# Mutations in a minibinder against a Cys-tRNA deacylase

The site on Cys-tRNA(Pro)/Cys-tRNA(Cys) deacylase, from the Terrabacteria group, posed a problem of mixed chemistry. Nonpolar side chains on its strands lay beside charged residues and loops with exposed backbone, so a binder had to cover hydrophobic surface without leaving buried polar groups unpaired. All structures and binding outcomes here were predicted by computer, not measured.

Target sequence: MGKKENKTNALRLLEQAGIGYDLHEFNVDEKILDHQINNNRENVYKTLVTQTNTKEYVVFVVQVDQTLDLKKAAKAVGAKKIEMVAQKNLLGLTGYVHGGCSPVGMKKSFPTFIGQSCLKYDRILCSAGRVGLLMKVDRESLINYVRAKVVDVEMRQ

Starting binder sequence: MSEEEEKRRNELKKEVQELIEELLEIIKNSPGGYSSDYYIFIDYYLYTIKDMVDYDDIEDLEKEVSFLRKLLKRLKSE

The predicted pose of the binder on its target:
């Protein structure tokens, strides 16, 4: 087990904070790795980076199969308008690439919101900061660490 | 953006959306469905692409189409 670059900034920071995690890894591009995850799709969350009409960046962590309701998101932030940040700008803003964007360990501190659906689960899965790498973490520990506000911003469609 | 580039971008967006819809339907109808670790990971990635499709440029859309076509071929062969 020599030197590895498999530990992301997100994982390093969680370890420094004493927050435990389980890792799930697979190769999306070429072949499926036989890793087990907690096969409940409902507790899987994606990280969306947005920008307000006043050019502030805001992070939303929402259930994977739901959509961020942009009108509810704008209301939750207190902005007139909010839009998704284009994929090509994510690396420079967050230090993560699309499909590998963790709510933990971004290059800058952004206000973070999490969809109220998360309250149903003790532990949730989200990106560990690399494509094909998910981390399962205690919900409250994650919320407290990233200082997330729990909000009603999710919609099914 | 030129008129030609906008046409190309719209064609790519349509293809990405159609590929994602077909892939999600395959996953939905597969034995085991969302209880399979394989399909949970694929589903996750499809939704991250779907969220960005209206904001992606031509280069990113071309990469996404290439990836989605390969994935569709793989899932149809299983």
């Amino acid at each position: 087990m020599g030197k590895k670059e498999n530990k992301t900034n997100a994982l390093r920071l969680l370890e420094q904070a004493g927050i435990g995690y389980d890792l799930h890894e697979f190769n999306v591009d070429e072949k499926i790795l036989d890793h087990q995850i907690n096969n409940n799709r409902e507790n899987v969350y994606k990280t969306l980076v947005t920008q307000t009409n006043t050019k502030e960046y805001v992070v939303f962590v929402v259930q994977v199969d739901q959509t961020l309701d942009l009108k509810k998101a704008a209301k939750a932030v207190g902005a007139k308008k909010i839009e998704m940040v284009a994929q090509k700008n994510l690396l420079g803003l967050t230090g993560y690439v699309h499909g590998g964007c963790s709510p933990v360990g971004m290059k800058k501190s952004f206000p973070t919101f999490i969809g109220q659906s998360c309250l149903k689960y003790d532990r949730i899965l989200c990106s560990a900061g690399r494509v094909g790498l998910l981390m399962k973490v205690d919900r409250e520990s994650l919320i407290n660490y990233v200082r997330a506000k729990v909000v009603d911003v999710e919609m099914r469609q | 953006m030129s008129e030609e580039e906008e046409k190309r971008r719209n064609e790519l967006k349509k293809e990405v959306q159609e590929l994602i819809e077909e892939l999600l339907e395959i996953i939905k109808n597969s034995p085991g469905g969302y209880s399979s670790d394989y399909y949970i990971f694929i589903d996750y990635y499809l939704y991250t692409i779907k969220d960005m499709v209206d904001y992606d440029d031509i280069e990113d859309l071309e990469k996404e189409v290439s990836f989605l076509r390969k994935l569709l071929k793989r899932l149809k062969s299983e």

The 78-residue binder met the target mainly through its second helix, assisted by the flanking loops and third helix. Each variant was made from, and compared with, the baseline, meaning the best design up to that point. All mutations were in the binder.

(1) The binder bearing F67I was predicted to hold the target about as well as the baseline, and was not kept. In the third helix, F67 had rested against target V28, whereas isoleucine found no lasting partner. Binder F41 exchanged target H24 for V28, which may have compensated.

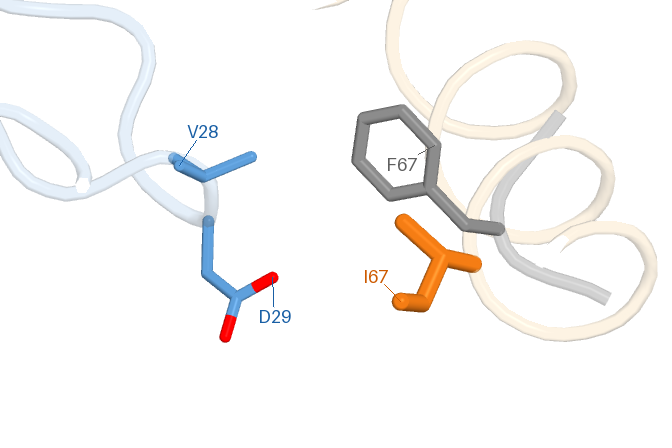
F67I beside target V28 and D29, with the old side chain in gray, the new one in orange and target residues in blue. Only one of the repeated predictions is pictured each time, with dashes for its possible hydrogen bonds; only those that persist from model to model count as bonds in the text.

(2) The T48D variant's predicted affinity fell below the baseline's, and the mutation was dropped. T48, in the second helix, had made a backbone hydrogen bond to target H98. Aspartate bonded to H98 and to the backbone of target G99, but these bonds may not have repaid the cost of stripping water from a carboxylate.

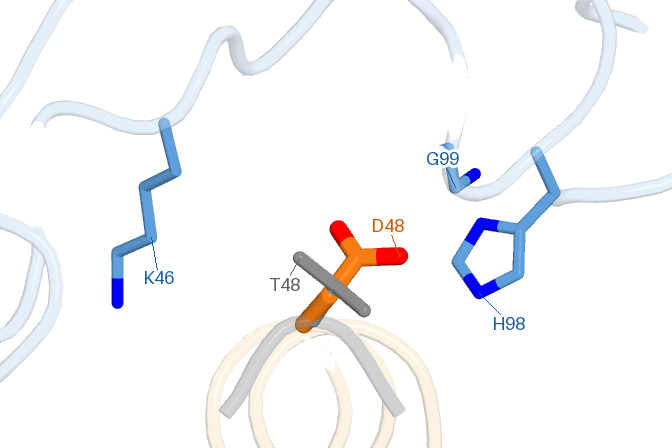
T48D beside target K46, H98 and G99.

(3) With Y38N and D56E in place, modelled binding was weaker than for the baseline, and neither was retained. In the second helix, asparagine kept the tyrosine's contact with target I32 and added target D34. In the following loop, glutamate preserved the hydrogen bond to target Q87 and also lay against it. Losing the aromatic ring was a plausible cost, but the two mutations were not separated.

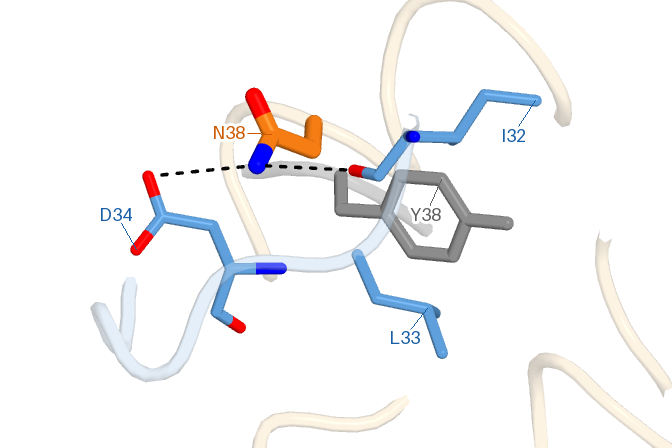
Y38N beside target I32, L33 and D34.

(4) All told, the variant with D37L and I49N was computed to bind much like the baseline, which stood. Early in the second helix, D37 had touched target Q36 and I37 and hydrogen-bonded to the latter's backbone. Leucine gave up that bond and lay against target H24 and I37, perhaps an even trade. Binder position 49 remained at the margin of the interface, near target H98.

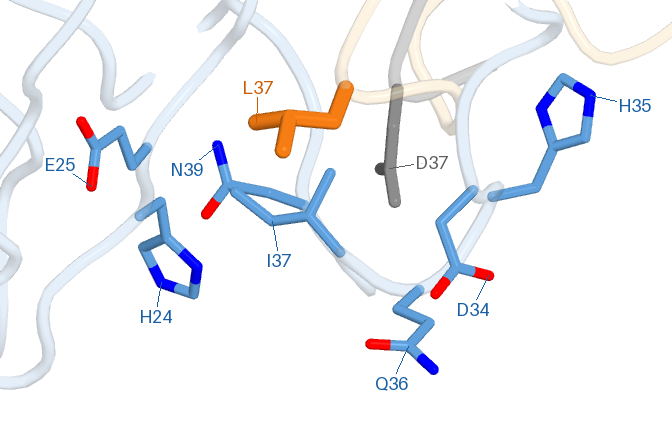
D37L beside target H24, Q36, I37 and their neighbors.

(5) Here Y55W sharply lowered predicted binding and was discarded. Y55, in the loop after the second helix, had rested on target M84, but tryptophan held no stable contact. The larger indole probably did not fit there. Binder T48 also lost its bond to target H98, although the preceding variant had tolerated that loss.

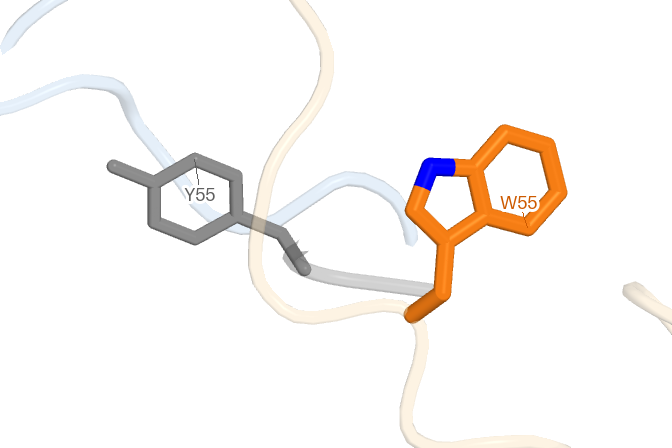
Y55W, with the old binder laid onto the new pose.

(6) With Y38W, the modelled complex seemed more tightly bound, and this variant became the baseline. Tryptophan kept the contact with target I32 and added a hydrogen bond to the backbone of target N27. Binder F41 and I42 also gained contact with target V28, while F41 left target H24. An indole offers both a broad face and a hydrogen-bond donor, which probably suited this target loop.

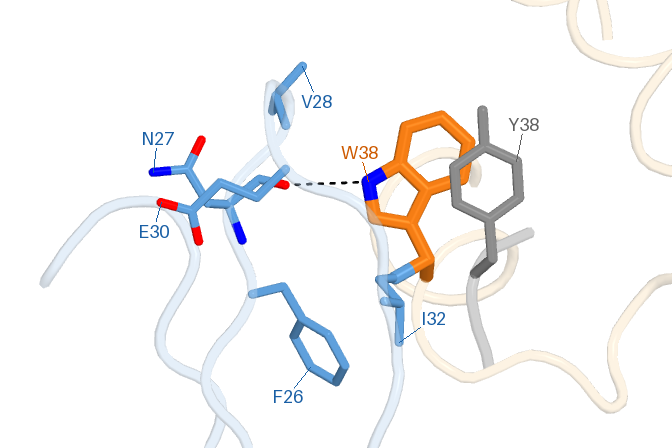
Y38W beside target F26, N27, V28, E30 and I32.

(7) The binder bearing Y44H was predicted to hold the target far less well than the baseline, so tyrosine stayed. Midway along the second helix, Y44 had nestled among target V44, K46, V64 and L134. Histidine gained a hydrogen bond to the backbone of target Y45 but no longer reached V64. Binder I42 and D51 also lost their packing against target V28 and K46, respectively, so the penalty may have been spread along the helix.

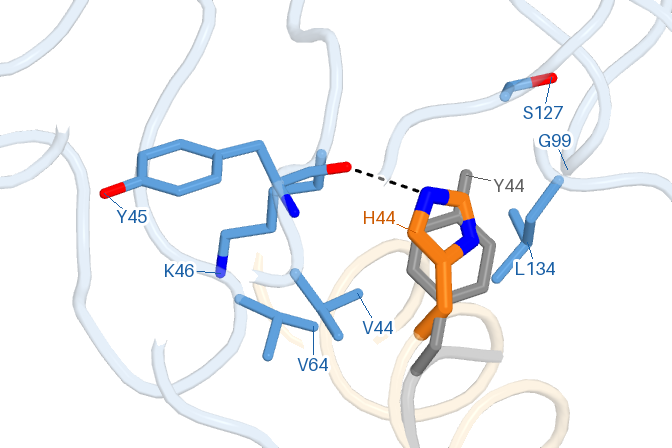
Y44H among target V44, Y45, K46, V64 and L134.

(8) The F41G variant's predicted affinity rose above the baseline's, and the mutation was carried forward. From the second helix, F41 had contacted target F26, V28, V131 and G132, whereas glycine only grazed F26. Binder Y45 now reached target V28, and binder T48 met target G99. Glycine normally costs both packing and helix stability, so the gain suggested that the bulky ring had kept its neighbors from settling.

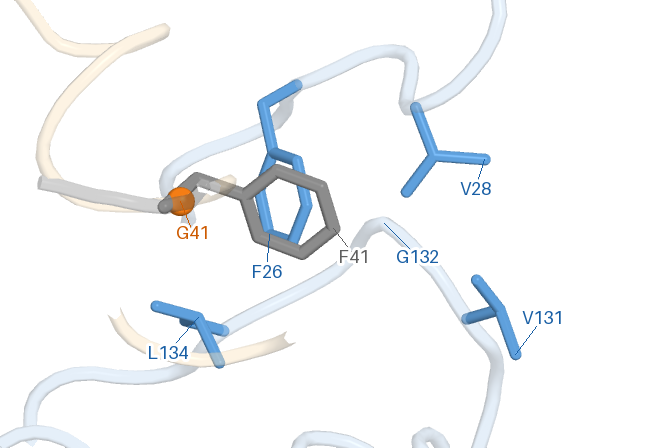
F41G beside target F26, V28, V131, G132 and L134.

(9) With S35T in place, computed binding was about the same as for the baseline, and serine was retained. In the loop before the second helix, S35 had only brushed target H35, Q36 and I37. Threonine formed a backbone-to-backbone hydrogen bond with target I37, an interaction open to either residue, with no evident benefit.

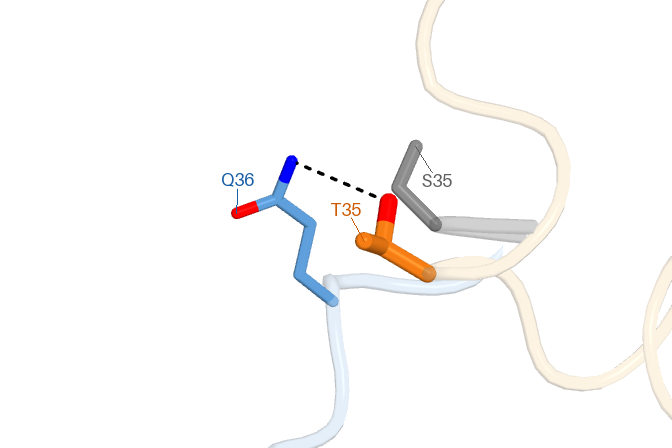
S35T beside target Q36.

(10) All told, the variant with D37I and I49M was predicted to bind more strongly, and it became the baseline. Isoleucine kept the aspartate's packing and backbone pairing with target H35, and exchanged target Q36 and I37 for H24. Binder S35 took up hydrogen bonds to both released residues. M49, like the isoleucine before it, scarcely reached target H98. The contacts pointed toward position 37, but neither mutation was tested alone.

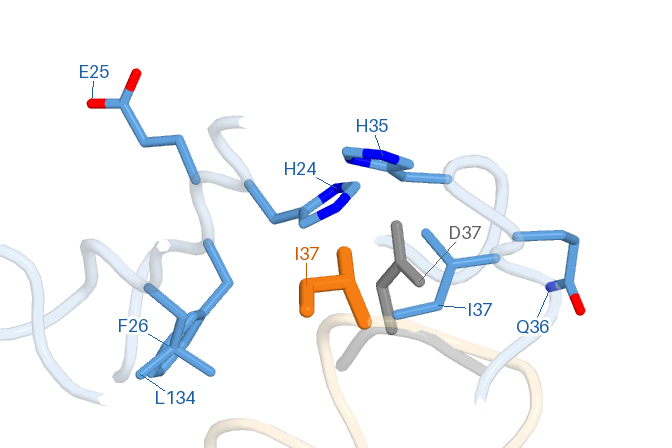
D37I beside target H24, H35, Q36 and I37.

(11) Here S36N kept predicted binding steady and was not adopted. S36, in the loop before the second helix, had only skimmed the target. Asparagine lay against target L33 and hydrogen-bonded to its backbone, possibly just replacing bonds to water.

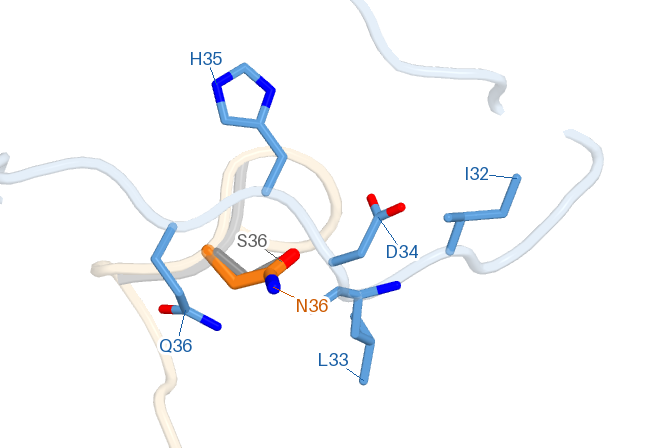
S36N beside target I32, L33, D34, H35 and Q36.

(12) With Y44H, tried again on the newer baseline, the modelled complex seemed about as tightly bound, and tyrosine stayed. Histidine again bonded to the backbone of target Y45. This time it kept target V64 as well as K46, while trading target L134 for V44. The intervening mutations (F41G, D37I and I49M) may have seated the helix so that a smaller ring could still reach V64.

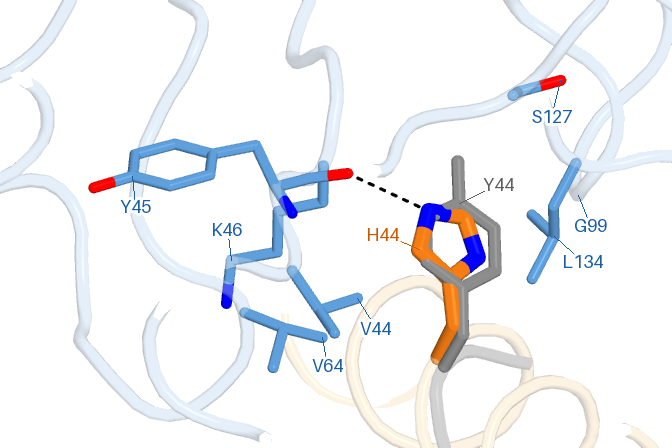
Y44H beside target V44, Y45, K46, V64 and L134.

(13) The binder bearing D43Q was expected to hold the target less well than the baseline, and was set aside. D43, in the second helix, had formed a salt bridge with target R41, which neutral glutamine hardly contacted. The lost charge pair was the likeliest cause, although hydrogen bonds from binder S35 and T48 also disappeared.

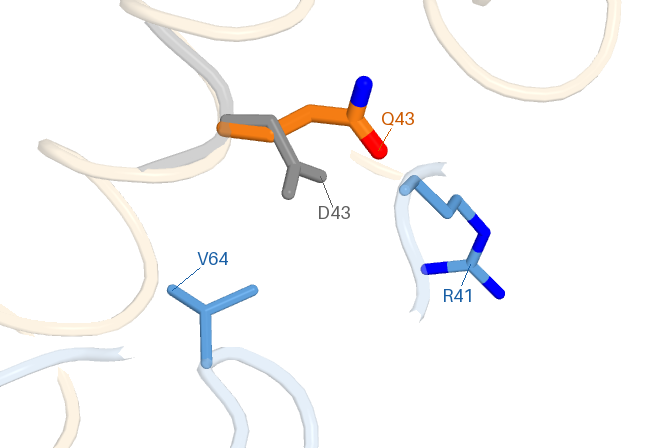
D43Q beside target R41 and V64.

(14) The predicted affinity of the variant with Y44H and K70R stayed level with the baseline's, and neither was kept. Histidine once more held target K46 and V64, exchanged L134 for V44, and bonded to the backbone of target Y45. Position 70, in the binder's third helix, made no persistent contact as lysine or arginine, consistent with the result for Y44H alone on this baseline.

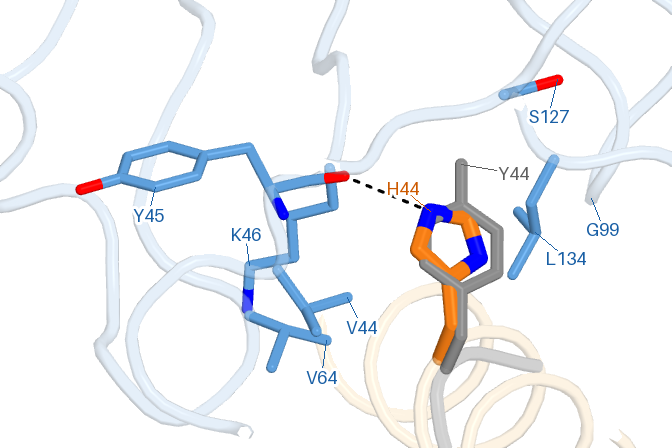
Y44H with target V44, Y45, K46, V64 and L134 nearby.

(15) With S36E in place, modelled binding was weaker than for the baseline, and serine remained. Unlike the lightly engaged serine, glutamate hydrogen-bonded to the backbone of target N38 and N39. However, binder S35 lost its bonds to target Q36 and I37, and binder Y34 moved from target R41 to K31. The new bonds apparently came at the expense of the loop's existing arrangement.

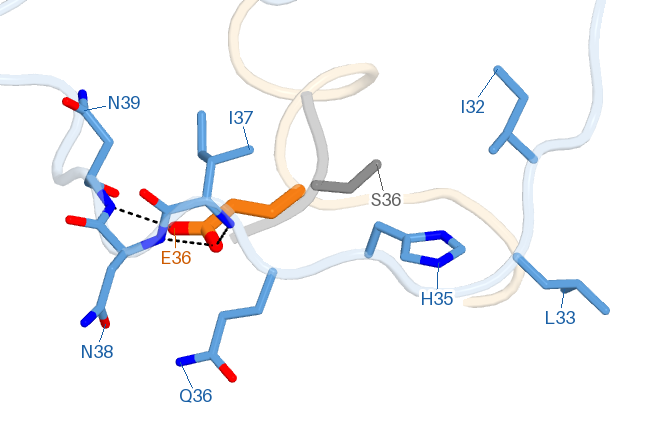
S36E beside target Q36, I37, N38 and N39.

(16) All told, the Y47N variant was computed to bind much like the baseline, and was not carried forward. In the second helix, Y47 had covered target V64 and D65, while asparagine touched only V64. New packing by binder D43 against target R41, and by binder T48 against target K46, may have offset the loss.

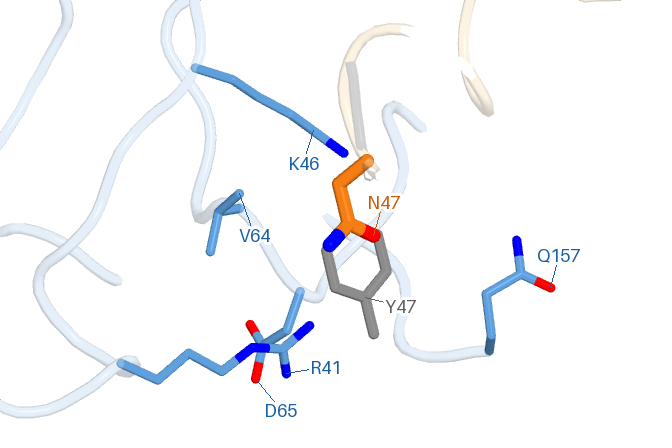
Y47N beside target R41, K46, V64, D65 and Q157.

(17) Here S35T and S36N together kept predicted binding steady, leaving the baseline unchanged. Threonine reproduced the serine's hydrogen bonds to target Q36 and I37, and asparagine again engaged target L33 and its backbone. Each mutation had been neutral alone, and combining them revealed no benefit.

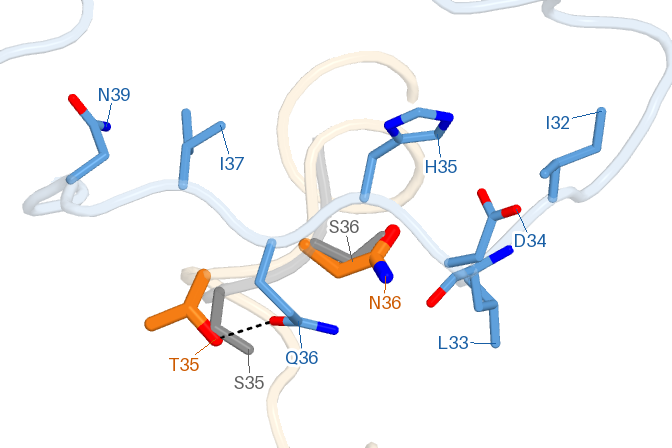
S35T and S36N beside target L33, Q36, I37 and their neighbors.

The best design was variant 10, which carried D37I, Y38W, F41G and I49M. It was predicted to bind far more strongly than the starting binder, with a confidently modelled interface.

Final binder sequence: MSEEEEKRRNELKKEVQELIEELLEIIKNSPGGYSSIWYIGIDYYLYTMKDMVDYDDIEDLEKEVSFLRKLLKRLKSE

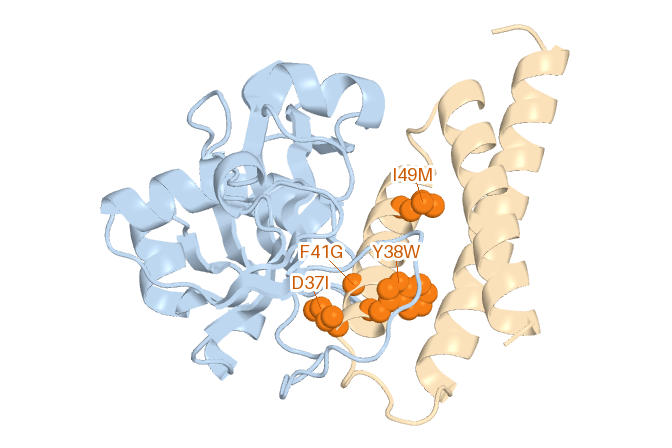
The final complex, with the target in pale blue, the binder in pale orange and the side chains that differ from the start as orange spheres.

Overall, the predictions favored a second helix with bulk in selected places. Tryptophan suited binder position 38, where it finally lay against target E30, K31 and L33 and bonded to the backbone of target N27 and E30. Glycine was preferred to phenylalanine at 41, with binder I42 and Y45 covering target V28. Isoleucine at 37 and methionine at 49 were favored as a pair. The interface also appeared to depend on an acid at 43 facing target R41, a ring at 44 that reached target V64, and tyrosine at 55 against target M84. Binder D51 and D57 formed salt bridges with target K46 and K88, but were never varied.

The predictions disfavored aspartate at binder position 48, glutamate at 36, glutamine at 43, tryptophan at 55, and Y38N combined with D56E. Histidine at 44 was tolerated only in the later background, making tyrosine the safer choice, whereas positions 35, 47 and 67 accepted the replacements tried. An added hydrogen bond was seldom enough to improve predicted binding, which seemed to depend more on how well the neighboring residues could settle against the target.